Nanobody mutants against a bacterial OB-fold nucleic acid binding domain-containing protein

Target sequence: MRWIYATLAMAVLALMVRTAPVEAHHAFGAEFDSDAPIRLQGEIVRLEWVNPHSWIHLEIEKDDGTAEVWMVEGGTPNVLLRRGLRRDCLTIGTELIVDGYQAKDHSLLRANGRDVTFTDGRKFFMGSSGTGAPDDGAEQRERETSGRC

Starting nanobody, numbered sequentially along the chain: DVQLVESGGGLVQPGGSLRLSCAYSGSISNPDLMDWYRQAPGKERELVAGIFADDADGADSTNYADSVKGRFTISRDSAKNTVYLQMNSLKPEDTAVYYCNAFVWRGGRGYDYWGQGTQVTVSS

A model of the two together, with the target as the first chain:
């Protein structure tokens, strides 16, 4: 009787341990610093249009003539498309301003993107709701369309 | 008006295959995104697969939920206004009502159109 309970308990524990946790990059607080807002201005050098997050690779030119490439995390392709932010508006060479939050590891050139602004002044929400990012009205903003790029 | 008609659902044993079809018609022209969603009893609706035109080569771009990658394939035949979901290696966890969705930008607004759904049941 006691060894049956121990075997069942170990089986239940093994099942619970074998459940895969959500990847840390899905949770804002695991990688990104809500106290480190950042604004990046540069041009797109690469776009990763994939699940679970799209990534904009943004080249920033520094005052000394050197360049840095930042990886900016965005929402999924489906979420971005539904906001009117299409892949064909995010071509190589496009200049953007990105507002978001820097990675907790400040040595990484990585940010969680919240807003993208084009040179014509049009602004799009590029983030996701429910990630633990600071409340910027993401749930409402995901349902609102800002037009089509 | 707009119509999306799903077909191909049914009862299948674990490890089996089904092919779902979604024919769209009416005032839809060039949907920006075609998706398959599913909803199991007592669960929220979840994205299964999506397809949209790739602007680089005109080829379709696809994405998939992690739970179906390698087993499901979304495709489309734009000449027939039809999107397909090939479902292989089916598991009991795939049991759900499967919905076709078309998303269209029209007049600066986004619109979703939904089919009525088709039941897929995976059971021995």
């Amino acid at each position: 009787m006691r060894w049956i309970y121990a075997t069942l308990a170990m089986a239940v524990l093994a099942l619970m341990v074998r459940t895969a946790p959500v990847e840390a990059h899905h949770a804002f607080g695991a990688e990104f610093d809500s106290d480190a807002p950042i604004r990046l201005q540069g041009e797109i050098v690469r776009l990763e249009w994939v699940n679970p997050h799209s990534w904009i690779h943004l080249e920033i030119e520094k005052d000394d003539g050197t360049a840095e490439v930042w990886m900016v995390e965005g929402g999924t392709p489906n979420v971005l498309l539904r906001r009117g932010l299409r892949r064909d508006c995010l071509t190589i060479g496009t200049e953007l301003i990105v507002d978001g939050y820097q990675a907790k590891d400040h040595s990484l050139l990585r940010a969680n993107g919240r807003d993208v602004t084009f040179t014509d002044g049009r602004k799009f929400f590029m983030g996701s709701s429910g990630t633990g990012a600071p409340d910027d009205g993401a749930e409402q903003r995901e349902r609102e369309t800002s037009g089509r790029c | 008006d707009v119509q999306l008609v799903e077909s191909g659902g049914g009862l299948v044993q674990p490890g089996g295959s089904l092919r779902l079809s979604c024919a769209y018609s009416g005032s839809i022209s060039n949907p920006d995104l075609m998706d398959w969603y599913r909803q199991a009893p007592g669960k929220e609706r979840e994205l299964v697969a999506g397809i949209f035109a790739d602007d680089a080569d005109g080829a379709d771009s696809t994405n998939y939920a992690d739970s179906v990658k390698g087993r499901f394939t979304i495709s489309r035949d734009s000449a027939k206004n039809t999107v397909y979901l090939q479902m292989n290696s089916l598991k009991p966890e795939d049991t759900a009502v499967y919905y076709c969705n078309a998303f269209v930008w029209r007049g600066g607004r986004g619109y979703d159109y939904w089919g009525q759904g088709t039941q897929v049941t995976v059971s021995s």

All structures here, and every gain, loss or neutral effect, were computed rather than measured.

Mutant 1. F103W with D112E was predicted to underperform the starting design. These CDR3 mutations enlarged an aromatic ring and lengthened an acid. Neither design docked reliably, so contacts offered no explanation.

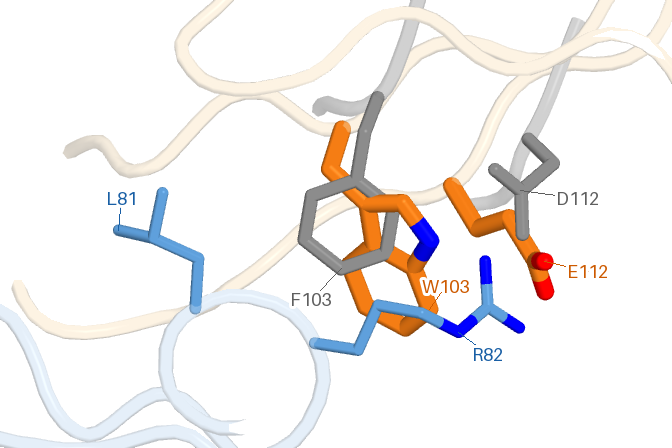
F103W and D112E near target L81 and R82, with old side chains gray, new ones orange and target residues blue. Only one of the repeated predictions is pictured each time, with dashes for its possible hydrogen bonds; the description keeps to bonds found in a majority of the models.

Mutant 2. The L33V, W105V form was expected to grip the target less tightly than the starting design. It shrank hydrophobic side chains in CDR1 and CDR3, again with no dependable pose to interpret.

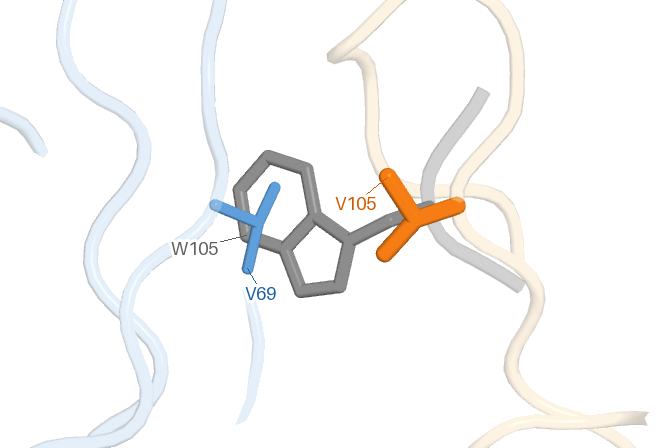
W105V near target V69, with the old binder overlaid on the new pose.

Mutant 3. In silico, F52S with D55E raised affinity and became the current lead. A credible pose emerged for the first time. In CDR2, S52 grazed target L81, while E55 lay against target R87 and formed a salt bridge with it. Removing the ring or extending the acid's reach could have been responsible.

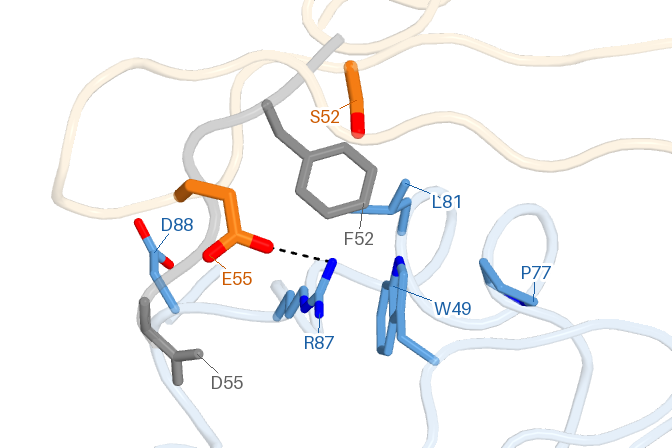
F52S and D55E with target W49, P77, L81, R87 and D88.

Mutant 4. D32Y with A56L gave a predicted affinity loss against the current lead. In CDR1, D32 had formed a salt bridge with target R148, which tyrosine could not replicate. In CDR2, the small A56 had just brushed target D88. The mutant had no reliable pose, leaving the two effects unresolved.

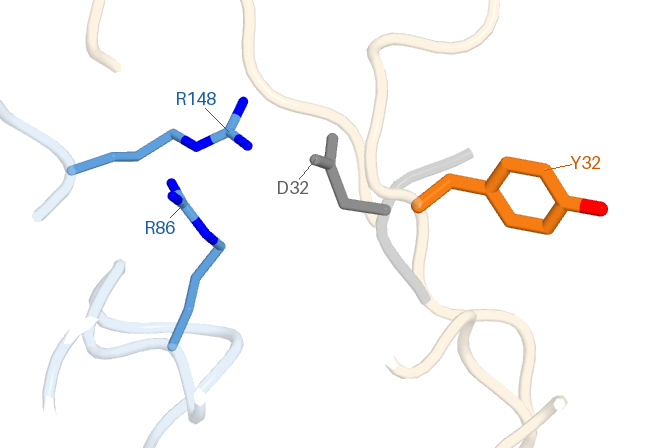
D32Y beside target R86 and R148.

Mutant 5. D32Y with D54L hurt modelled binding severely. It removed two acids near target arginines: D32, paired with R148, and D54, resting on R87. Docking became uncertain, possibly because this lead depended on that negative charge.

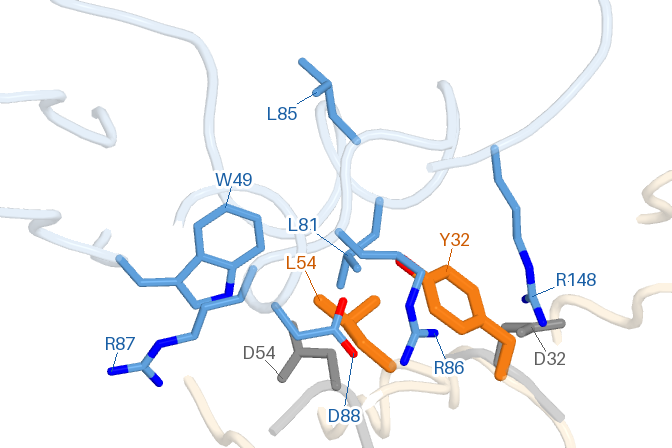
D32Y and D54L overlaid on the earlier pose, near target L81, R86, R87 and R148.

Mutant 6. A53E was predicted to underperform the current lead. In CDR2, A53 had made only glancing contact with target R86. An acid might have paired with that arginine, but no trustworthy pose formed, and the contacts did not show why.

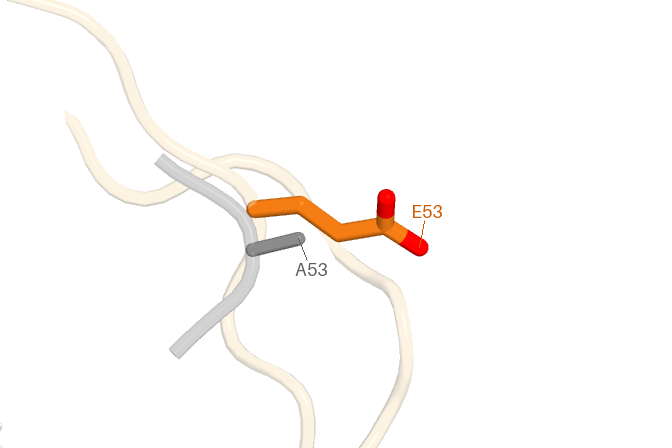
A53E, with no target residue close enough to draw.

Mutant 7. The D32Y, D35E form was expected to grip the target more tightly and became the current lead. Y32 traded the salt bridge with target R148 for packing on target L81, R86 and R148, plus a hydrogen bond to the L81 backbone. In CDR1, E35 kept the salt bridge with target R82 but lost a hydrogen bond to target N78. Elsewhere, E55 settled against target R86 and D54 approached the like-charged target D88, while L33 left target N78 and W105 left target G147. D32Y had lost twice with other partners, so its value appeared to depend on context.

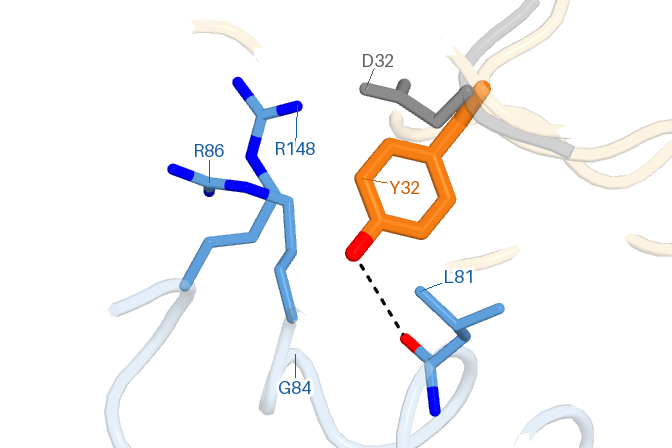
D32Y with target L81, G84, R86 and R148.

Mutant 8. In silico, E35F with F103L lowered affinity sharply. Both binder positions had engaged target R82, E35 through a salt bridge and F103 through packing. Removing the charge and the ring together plausibly left that arginine poorly held, and no convincing pose remained.

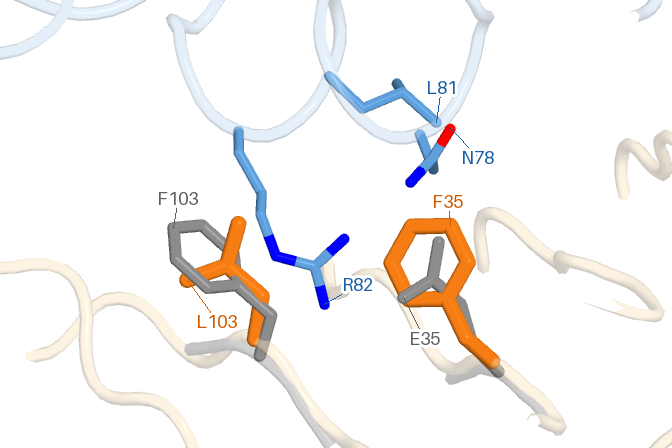
E35F and F103L overlaid on the earlier pose, near target N78, L81 and R82.

Mutant 9. Y32R with D112Y gave a large predicted affinity loss, with no settled pose. Arginine replaced the ring that had packed on target L81, R86 and R148, bringing positive charge to a basic patch. D112Y also removed a second salt bridge to target R82.

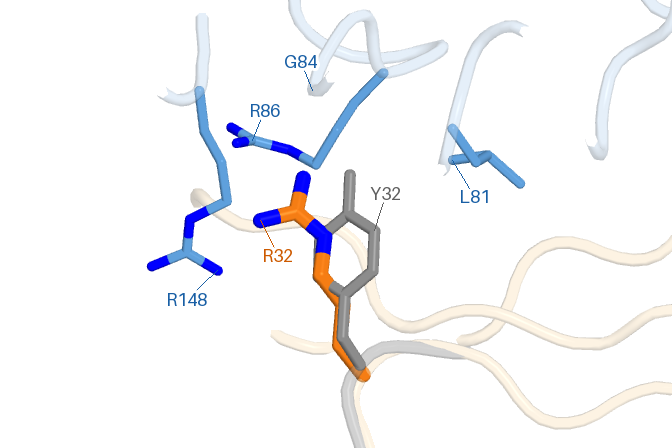
Y32R overlaid on the earlier pose, near target L81, G84, R86 and R148.

Mutant 10. L33T with A56I hurt modelled binding badly and left docking uncertain. L33 had packed on target L81 and R82, and A56 had made a backbone hydrogen bond to target D88. Threonine offered less hydrophobic surface, while isoleucine may have crowded the CDR2 backbone.

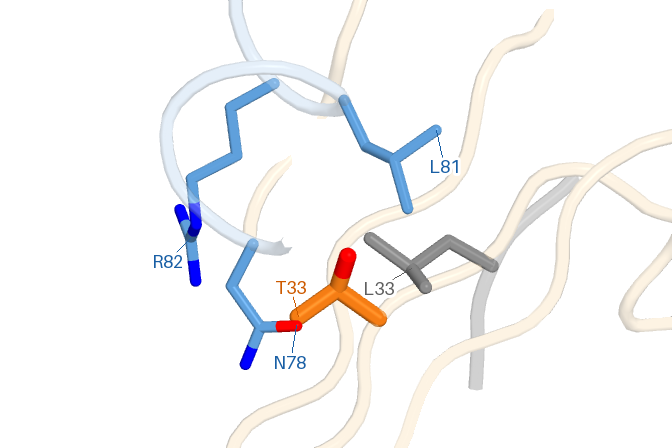
L33T beside target N78, L81 and R82.

Mutant 11. D54G with E55Y was predicted to underperform the current lead. G54 removed the like-charge contact with target D88 but only skimmed that residue and target R86. Y55 packed on both and kept the backbone hydrogen bond to D88, but lacked E55's salt bridges to target R86 and R148. A56 also lost its bond to D88. The lost ion pairs may have outweighed any relief from repulsion.

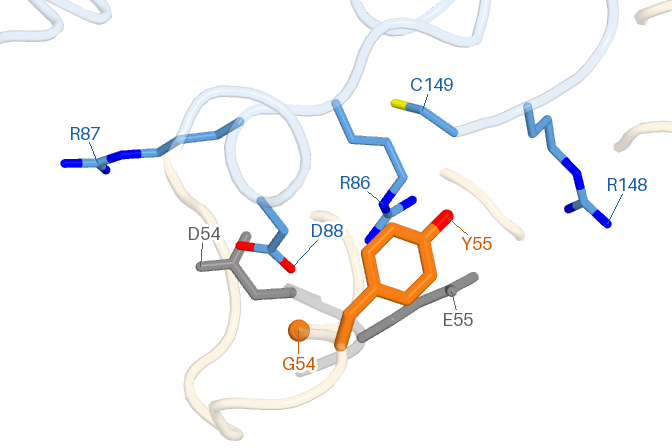
D54G and E55Y with target R86, R87, D88 and R148.

Mutant 12. The S52Q, D112T form was expected to grip the target far less tightly. Glutamine added bulk where S52 had lightly met target L81, and threonine could not supply D112's salt bridge to target R82. Either might explain the absence of a dependable pose.

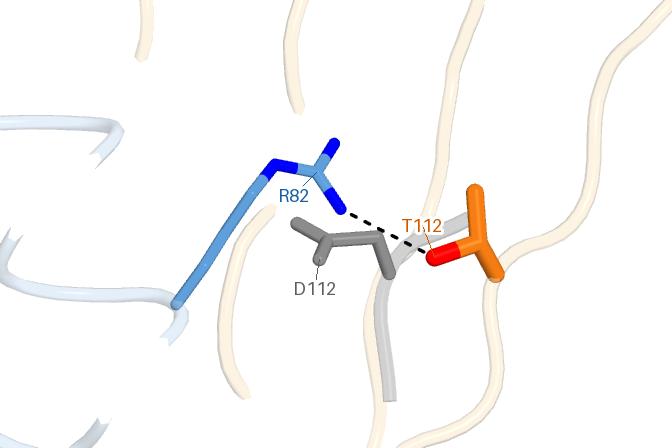
D112T beside target R82.

Mutant 13. In silico, A53E with D54L raised affinity and became the current lead. A53 had lacked a stable contact, whereas E53 formed salt bridges with target R86 and R148. Both new residues made backbone hydrogen bonds to R86, and L54 removed the acid beside target D88. E55 gave up its R86 packing and R148 salt bridge and moved against D88, exchanging one hydrogen bond for another despite the like charge. Each mutation had appeared in an earlier losing mutant. Here, shifting the acid one position along may have suited the pose that came with Y32 and E35.

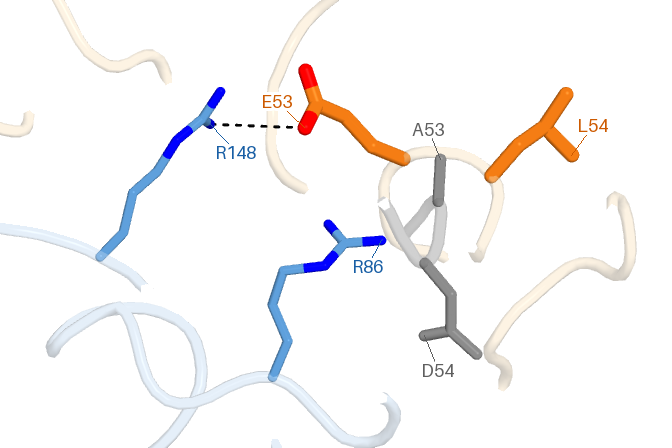
A53E and D54L near target R86 and R148, with the old binder overlaid on the new pose.

Mutant 14. L54A with F103L gave a large predicted affinity loss. A54 lost the backbone hydrogen bond to target R86, although L103 still packed on target R82. The pose shifted: W105 reached target G147, but hydrogen bonds from Y37 to target N78 and from E55 to target D88 disappeared. The smaller side chains may have seated the loops less well.

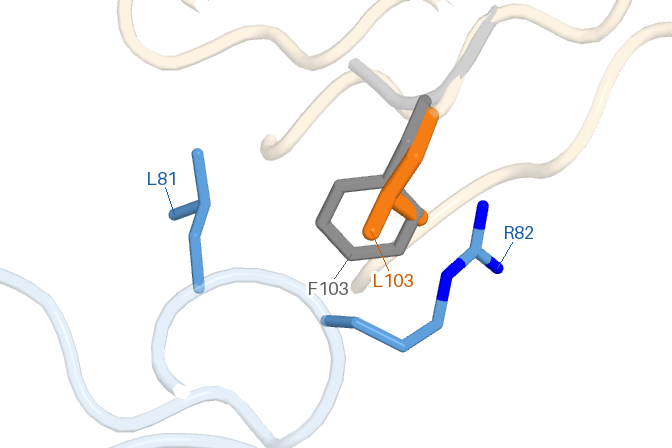
F103L near target L81 and R82, with the old binder overlaid on the new pose.

Mutant 15. L33I with F103N hurt modelled binding severely, and no reliable pose survived. Isoleucine reshaped the side chain that had packed on target L81 and R82. Asparagine replaced the ring on R82 with a small amide, probably a poorer surface for an arginine to lie against.

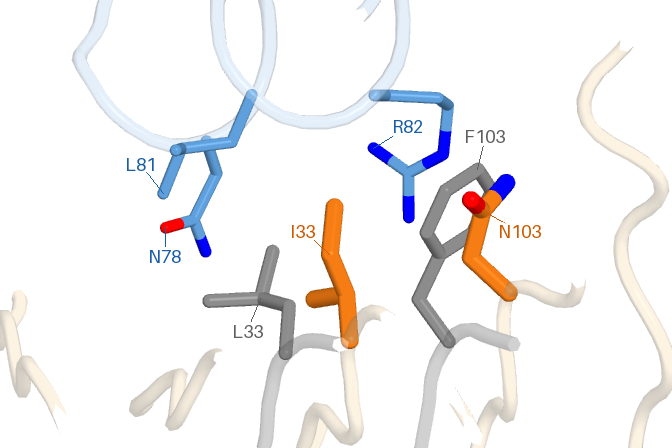
L33I and F103N with target N78, L81 and R82.

Mutant 16. Y32L with N101Y was predicted to fall far below the current lead. Leucine lacked the ring and hydroxyl available to Y32 for packing and hydrogen bonding around target L81. In CDR3, a bulky tyrosine replaced N101, which had hydrogen-bonded to target R82. The mutant did not dock convincingly.

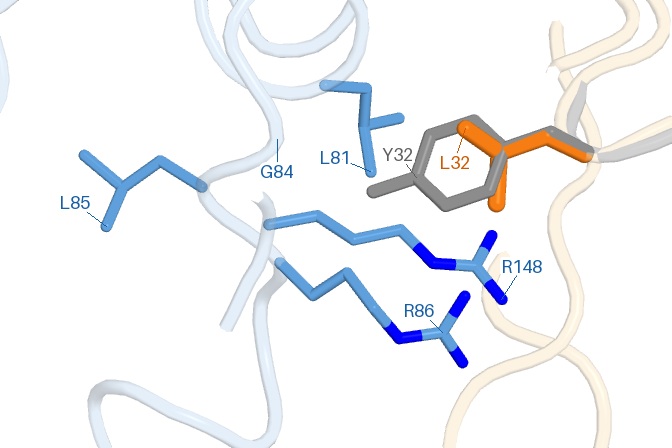
Y32L overlaid on the earlier pose, near target L81, R86 and R148.

Mutant 17. The S52D form was expected to grip the target more tightly and became the current lead. D52 packed on target L81, as serine had, but the pose shifted. L54 gained packing on target D88, and E55 regained its R86 packing and backbone hydrogen bond to D88. E53 lost both salt bridges, and L54 lost its bond to target R86. These exchanges did not clearly explain the gain, though extra negative charge may have suited the basic surface.

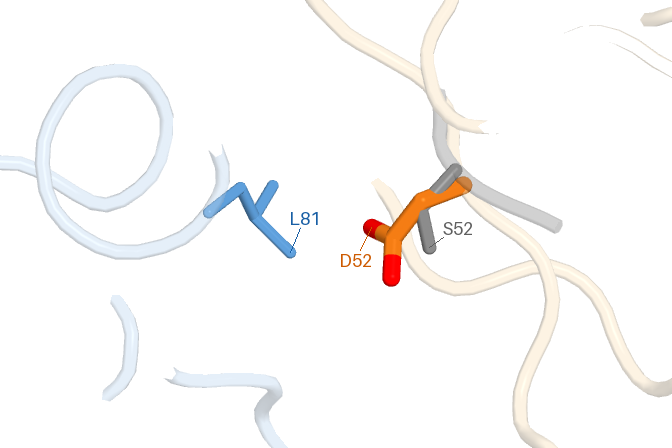
S52D beside target L81, with the old binder overlaid on the new pose.

Mutant 18. In silico, E35K with F103D lowered affinity steeply. Lysine put a positive charge where E35 had paired with target R82, and aspartate replaced the ring packed against it. The new acid apparently did not compensate, and no credible pose remained.

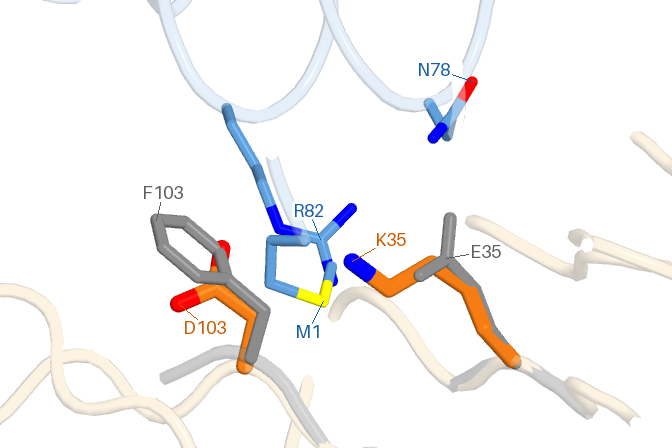
E35K and F103D overlaid on the earlier pose, near target N78 and R82.

The best design was mutant 17, carrying D32Y, D35E, F52D, A53E, D54L and D55E. It was predicted to bind far better than the start, with moderate confidence in its interface.

Final sequence: DVQLVESGGGLVQPGGSLRLSCAYSGSISNPYLMEWYRQAPGKERELVAGIDELEADGADSTNYADSVKGRFTISRDSAKNTVYLQMNSLKPEDTAVYYCNAFVWRGGRGYDYWGQGTQVTVSS

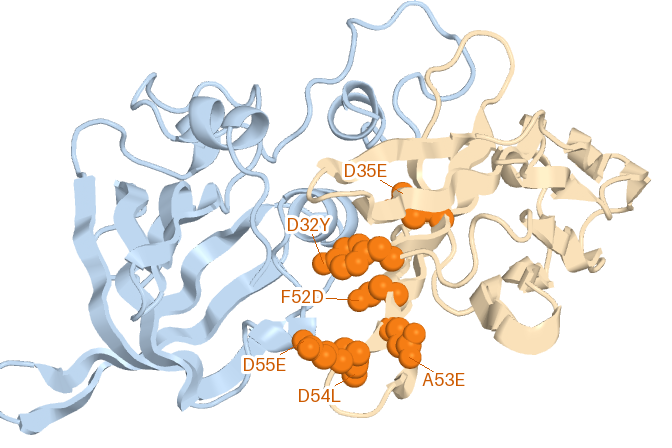
The final complex, with the target pale blue, the binder pale orange and mutated side chains as orange spheres.

The predictions favored a binder that surrounds target R82 with two acids (E35, D112), a hydrogen-bonding amide (N101) and an aromatic ring (F103). Target L81 was covered by Y32, L33 and the short D52. Target R86 took packing from Y32 and a salt bridge from E55, while L54 lay on target R87 and D88, and backbone hydrogen bonds at binder positions 55 and 56 held D88. W105 packed on target R148, and framework residues L47, N63 and Y64 met target N78, P77 and N51.

The models disfavored mutants that added positive charge at binder position 32 or 35, removed the acid at 35, 55 or 112, replaced L33 or F103, or enlarged A56. Those mutations were all tested in pairs, so their individual costs remained uncertain. Overall, the predictions favored acids and packing side chains for this arginine-rich surface, with the benefit of each depending on its neighbors.